Engineer: How does a binder grip a mostly helical surface where exposed hydrophobic side chains sit among arginines, covering the former while accommodating the charges? The target is an ANTAR domain-containing protein from Actinomycetes, and the binder is a nanobody.

Target: MADTATIGILQERAVRHGETLSEQLQTALNSRVTIEQAKGVLAVTGGLSMNDAFTALRAYARSHNLMLGNVARALAERKLDPALLLPRRDHTS

Starting binder: QVQLQESGGGLVQAGGSLRLSCAASGNTDHINERGWYRQAPGKERELVASIFSIGTIYYADSVKGRFTISRDNAKNTVYLQMNSLKPEDTAVYYCAAADYEDYDYDDYDGYEMNYWGQGTQVTVSS

Here is the predicted structure of the unmutated complex.
Amino acid sequence: MADTATIGILQERAVRHGETLSEQLQTALNSRVTIEQAKGVLAVTGGLSMNDAFTALRAYARSHNLMLGNVARALAERKLDPALLLPRRDHTS
Amino acid sequence: QVQLQESGGGLVQAGGSLRLSCAASGNTDHINERGWYRQAPGKERELVASIFSIGTIYYADSVKGRFTISRDNAKNTVYLQMNSLKPEDTAVYYCAAADYEDYDYDDYDGYEMNYWGQGTQVTVSS
């Protein structure tokens, strides 16, 4: 049976950092899965490598001042058209 | 590991121009973004310009039309051409690079850069 004082200490440490430890871990895991799903959508839609798909995701987020995770989630949930993120067919690198 | 070295900072009069350079060494195979940040005294560091490996370029509104980011892949170097400089451009300028394989999925906003230069001072006098 978990000690009440131990549980309280863990909760206080998590609050001092602005989130519970469990929420921080779940957010990190969800972000990874969501980002990989978004990369997959972009790779398939645009014929991109996984590296280029991630780069397109970052570039879009930067350009629109959006959080990377939120853009990725919008793609995974089909709320954002992946064609909007694809790089132009410009040969300049 | 990637090392970044800035050069080209200095003192210039308002209306003048400077070109900053950022040479990268080490294994840059997975670098997907190179950028320039600046930090003025008492202010937060801000993104000025970025160039992505897929060719996309970003500029902050405050520098659009005056600053141009470019790269020379053969020299593994990124440049920031700064024209029509104003006193408010006075800051320490840092180059930075993001590595796709070193991305920290625990980073909530997803914008952190993996490598930073030491910074170069740009001072624009009136």

Analyst: The structures and binding effects are all model predictions, so experiments might show something different. Numbering runs sequentially along each chain, without an antibody scheme. Each candidate is built on the reference, the best design so far, and compared with it.

Engineer: Is binding enhanced by Y103I, in CDR3?

Analyst: No, it is predicted to be essentially unaltered, so the reference stays. Tyr103 rests against the target's Ile35, Phe54 and Leu68, whereas isoleucine finds no steady partner. The pose shifts, and new contacts from binder Asn32 and Tyr100 may compensate.

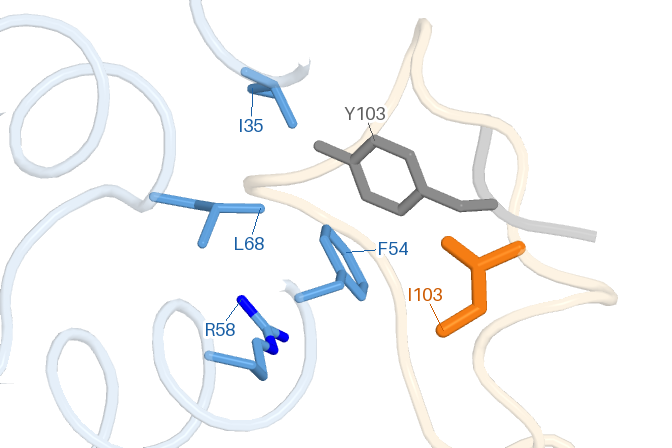
Y103I, with the old side chain gray, the new one orange, and target Ile35, Phe54 and Leu68 blue. These views use one predicted model apiece and draw its polar contacts as dashes; only those that persist from model to model count as bonds in the text.

Engineer: Does G55L in CDR2 with Y105G in CDR3 improve on the reference's affinity?

Analyst: No, predicted affinity is diminished. Binder position 55 has no steady contact either way. Glycine gives up Tyr105's packing on target Arg32 and Ile35 and its hydrogen bond to Glu36. That may contribute, though the changes aren't separated.

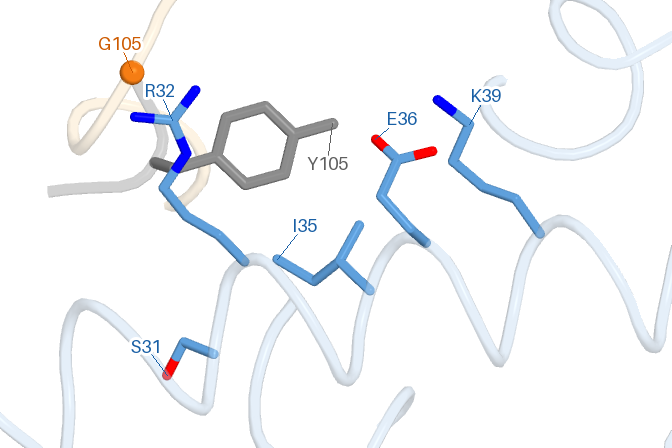
Y105G beside target Arg32, Ile35 and Glu36.

Engineer: I'm worried I54S, Y100S and Y105Q might wreck binding. Should I be?

Analyst: Yes, binding is predicted to worsen greatly, and no reliable pose emerges. Ile54 in CDR2 normally meets target Asp52, Thr55, Ala56 and Pro87, while Tyr100 in CDR3 covers Asn51 and Phe54. Smaller polar replacements probably remove too much packing at once.

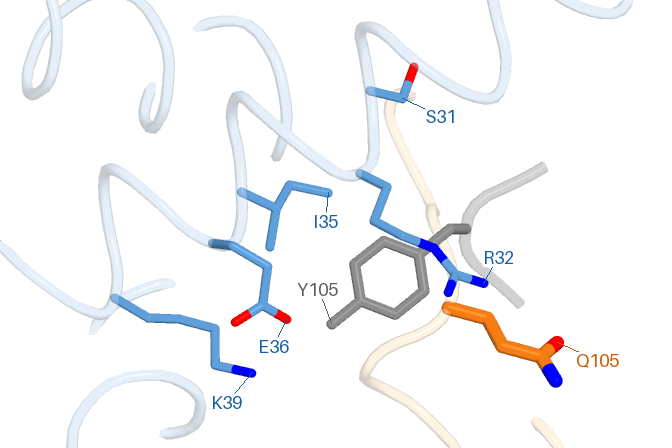
Y105Q beside target Arg32, Ile35 and Glu36.

Engineer: True or false: Y105R with Y111E, both in CDR3, would cost some binding.

Analyst: False; modelled binding is retained, without displacing the reference. Arg105 has no steady contact, and Glu111 loses tyrosine's hydrogen bonds to the target backbone at Ala61, Arg62 and Leu66. The pose shifts, but the contacts don't explain this tolerance.

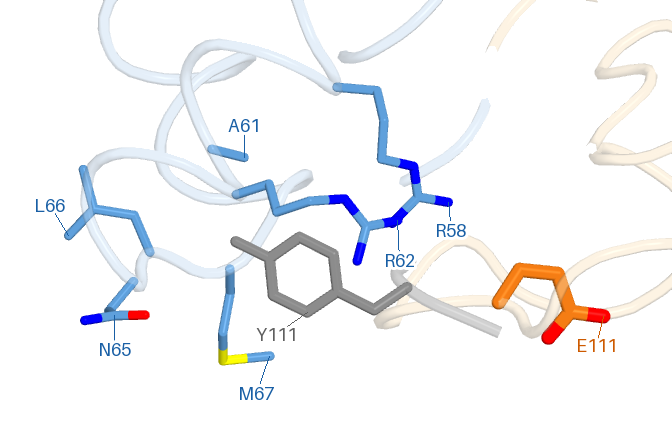
Y111E beside target Arg58, Ala61, Arg62 and Leu66.

Engineer: Does a candidate with N32S, S50E and F52D retain, exceed or fall short of the reference's binding?

Analyst: It falls far short in the prediction, with no dependable pose. Asn32 in CDR1 originally hydrogen-bonds to target Thr55. In CDR2, Ser50 grazes target Arg62, and Phe52 lies across Thr55, Arg58, Ala59 and Arg62. Added negative charge apparently cannot make up for what is removed.

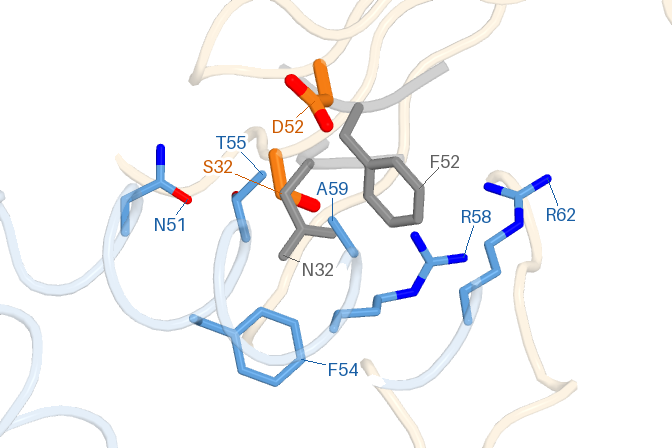
F52D and N32S beside target Thr55, Arg58, Ala59 and Arg62.

Engineer: What happens to binding with Y58R and Y108F?

Analyst: It is expected to go down. The new CDR2 arginine sits near target Arg62, where like charges may repel. In CDR3, Tyr108 lies against target Met67, but Phe108 moves to Ile35, Phe54 and Leu68, perhaps competing with binder Tyr103, which loses Ile35.

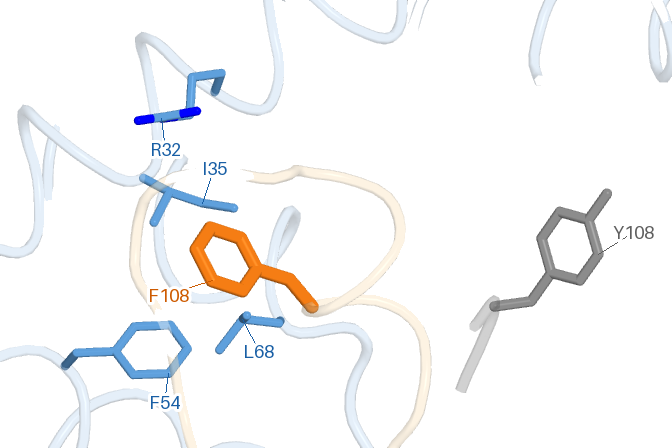
Y108F near target Ile35, Phe54 and Leu68, with the old binder laid onto the new pose.

Engineer: Is binding enhanced by N32D, Y105W and G110E?

Analyst: No, computed binding is about the same, and the start remains the reference. Asp32 adds a salt bridge to target Arg58, and Trp105 trades the Glu36 hydrogen bond for packing on target Phe54. Lost hydrogen bonds from CDR3 to Arg58, Leu66 and Leu68 may offset those gains.

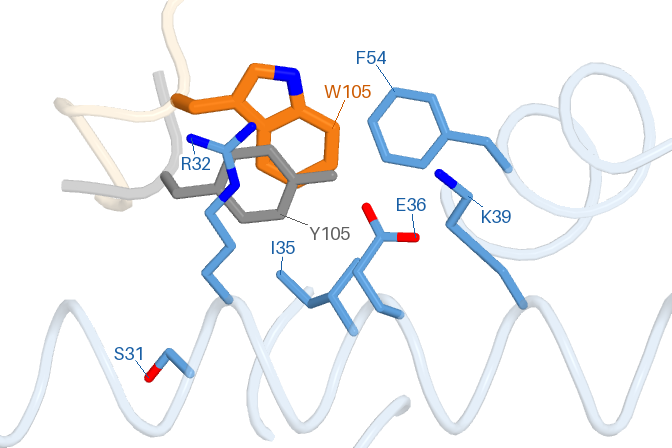
Y105W beside target Arg32, Ile35, Glu36 and Phe54.

Engineer: Does D109E with Y111N show enhanced affinity over the reference?

Analyst: Yes, predicted affinity is enhanced, and this becomes the reference. In CDR3, Glu109 keeps the backbone hydrogen bond with target Leu68, and its longer side chain reaches Met67. Asn111 replaces tyrosine's contacts with a hydrogen bond to target Arg62. Either change could be responsible.

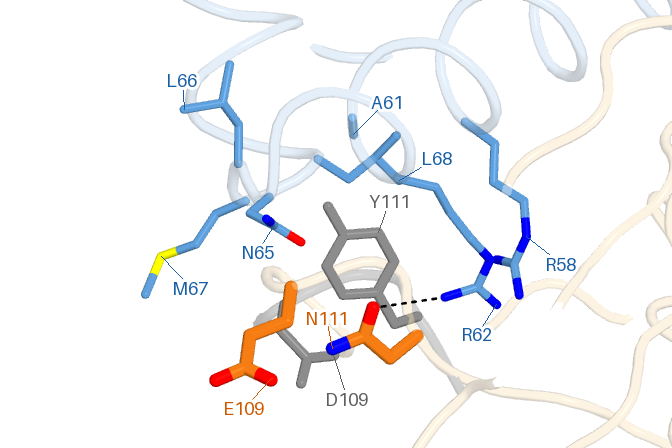
Y111N and D109E beside target Arg62, Met67 and Leu68.

Engineer: Should I worry that N32V, T56N and Y103F might wreck binding?

Analyst: No, they are predicted to enhance it, and all carry forward. Val32 loses the hydrogen bond to target Thr55 but packs against both it and Phe54, plausibly suiting a nonpolar side chain. Asn56 in CDR2 still touches target Ala59, and Phe103 keeps tyrosine's partners. Binder Tyr100 also gains a hydrogen bond to Lys39.

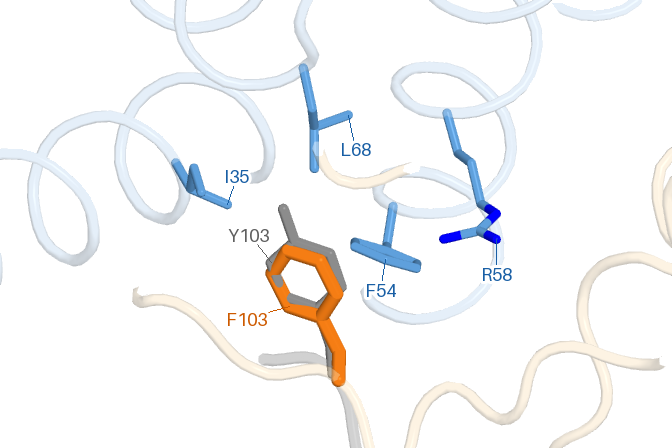
Y103F beside target Ile35, Phe54 and Leu68.

Engineer: True or false: F103Y, G110D and E112Y would cost some binding.

Analyst: True, the predicted loss is large, leaving no trustworthy pose. Gly110 and Glu112 in CDR3 normally hydrogen-bond to target Arg58 through their backbones. Since earlier designs accommodate Tyr103, disruption around those residues seems the likelier cause.

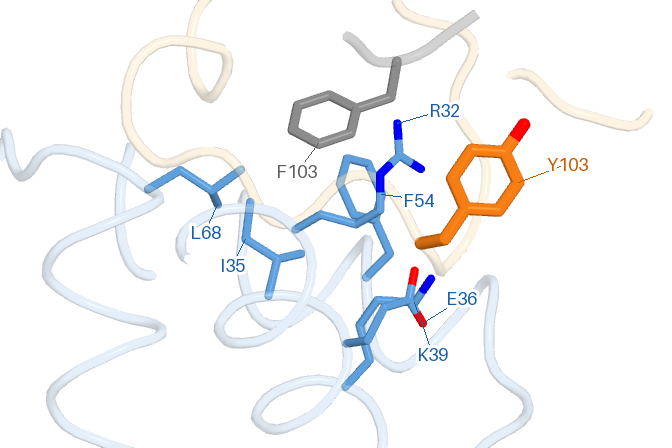
F103Y near target Ile35, Phe54 and Leu68, with the candidate laid onto the earlier pose.

Engineer: Determine whether Y105V, Y108F and M113E together retain, exceed or fall short of the reference's binding.

Analyst: They are predicted to fall far short. In this reference, Tyr105 hydrogen-bonds to target Glu36 and Lys39, and Tyr108 to Asn70 and Arg73. Neither replacement has a hydroxyl, and those bonds disappear. Glu113 in CDR3 gains a salt bridge to target Arg58, apparently too little to compensate.

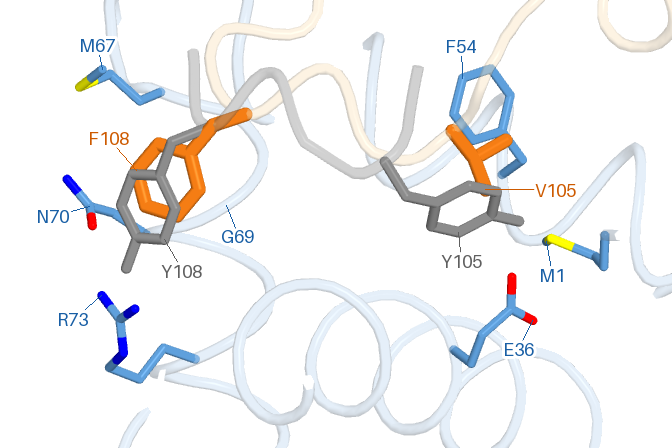
Y108F and Y105V beside target Glu36, Phe54, Asn70 and Arg73.

Engineer: What happens with E33H and F52L?

Analyst: Modelled binding drops sharply, with no convincing pose. Glu33 in CDR1 forms salt bridges with target Arg58 and Arg62, and Phe52 lies against both. Removing the charge and the flat ring together probably leaves these arginines poorly matched.

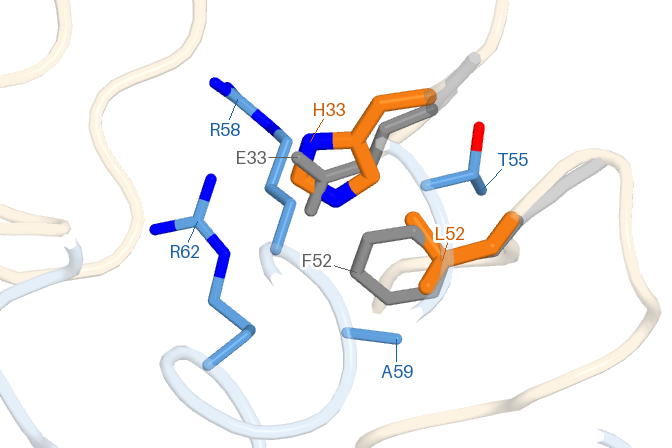
F52L and E33H near target Arg58 and Arg62, with the candidate laid onto the earlier pose.

Engineer: Is binding enhanced by A98F?

Analyst: Yes, the prediction improves, making this the reference. Ala98 in CDR3 only brushes target Arg58, whereas phenylalanine packs against it and Phe54. Filling that space appears to outweigh the lost hydrogen bond from framework Tyr37 to target Arg62.

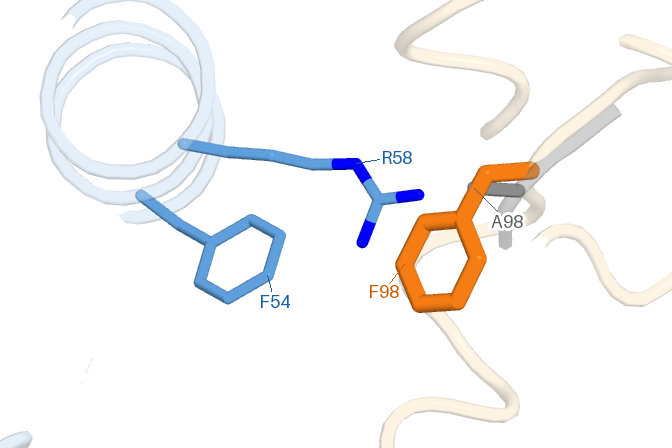
A98F beside target Phe54 and Arg58.

Engineer: Does G110L show enhanced affinity over the reference?

Analyst: No, computed affinity is diminished. Leucine keeps the backbone bond to target Arg58 and adds contact with Leu68, but binder Tyr108 loses hydrogen bonds to Gly69 and Asn70. Glycine may let the loop sit in a way that a bulky residue disturbs.

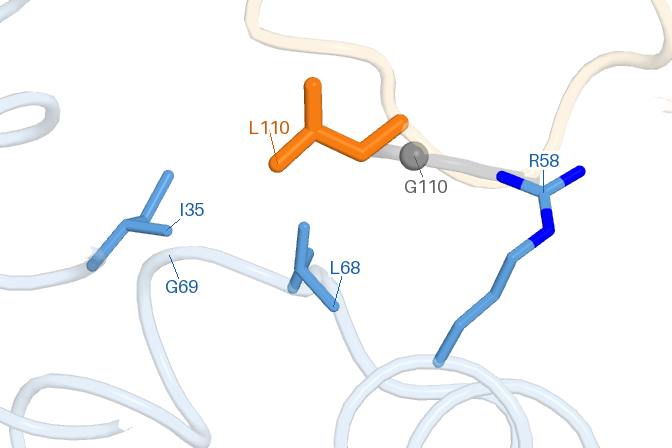
G110L beside target Arg58, Leu68 and Gly69.

Engineer: I'm worried about E101D, Y108D and E112Y. Should I be?

Analyst: Yes, binding is predicted to worsen. CDR3 position 101 has no steady contact either way, and Tyr112 keeps the backbone bond to target Arg58. Asp108 holds only target Met67, losing the hydrogen bonds to Leu68, Gly69, Asn70 and Arg73, which is the likeliest explanation.

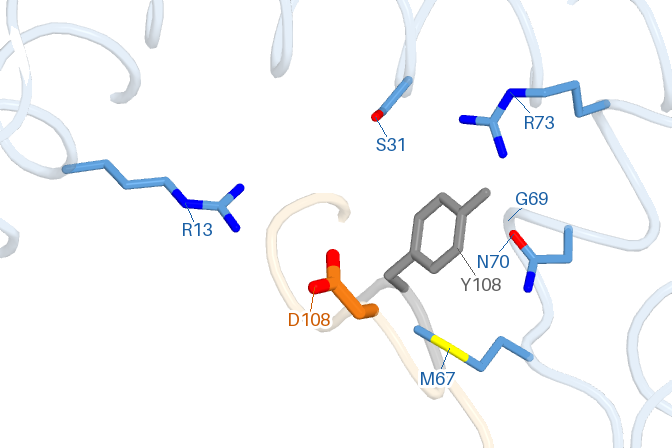
Y108D beside target Met67, Gly69, Asn70 and Arg73.

Engineer: Do S50K, S53T and D106K retain, exceed or fall short of the reference's binding?

Analyst: Predicted binding falls far short, and the pose is uncertain. Ser50 and Ser53 in CDR2 and Asp106 in CDR3 merely skim target Arg62, Thr55 and Ala28, respectively, so lost contacts explain little. The lysines may be repelled by this arginine-rich surface.

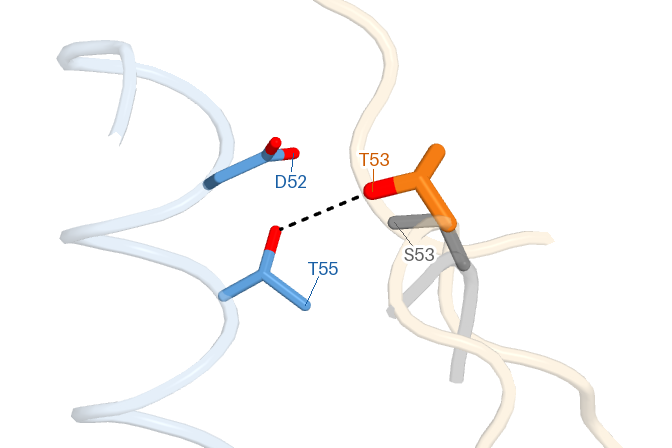
S53T beside target Asp52 and Thr55.

Engineer: Which design is best overall?

Analyst: The one carrying N32V, T56N, A98F, Y103F, D109E and Y111N, which is predicted to bind far better than the start, with a confidently modelled interface.

Its sequence: QVQLQESGGGLVQAGGSLRLSCAASGNTDHIVERGWYRQAPGKERELVASIFSIGNIYYADSVKGRFTISRDNAKNTVYLQMNSLKPEDTAVYYCAAFDYEDFDYDDYEGNEMNYWGQGTQVTVSS

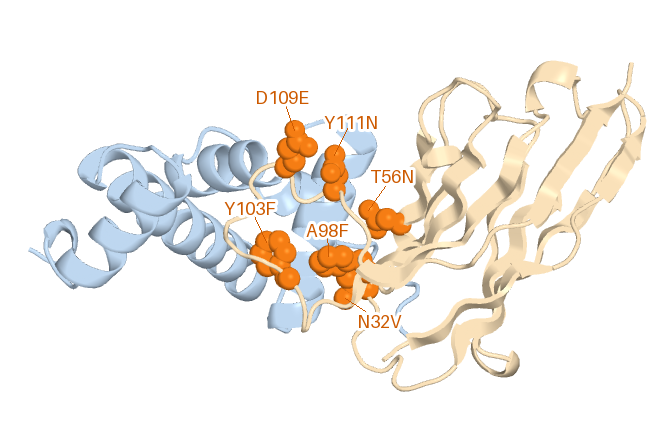
The final complex, with the target pale blue, the binder pale orange and side chains that differ from the start as orange spheres.

Engineer: What does this target want from a binder?

Analyst: The predictions favor nonpolar packing around target Phe54, supplied by Val32, Phe98, Tyr100 and Phe103, although only Phe98's benefit is isolated. Binder Ile54 extends the packing to Thr55 and Ala56. Target Arg58 and Arg62 suit an acid at binder position 33, an aromatic ring at 52, and backbone hydrogen bonds from 110 to 112. In the final pose, tyrosines at binder positions 105 and 108 combine packing with hydrogen bonding, while Glu109 pairs with the backbone of target Leu68.

The predictions also favor keeping glycine at 110. Mostly from combined changes, they argue against putting positive charge near Arg62, stripping several packing side chains at once, or gaining a contact at the expense of Tyr108's hydrogen bonds.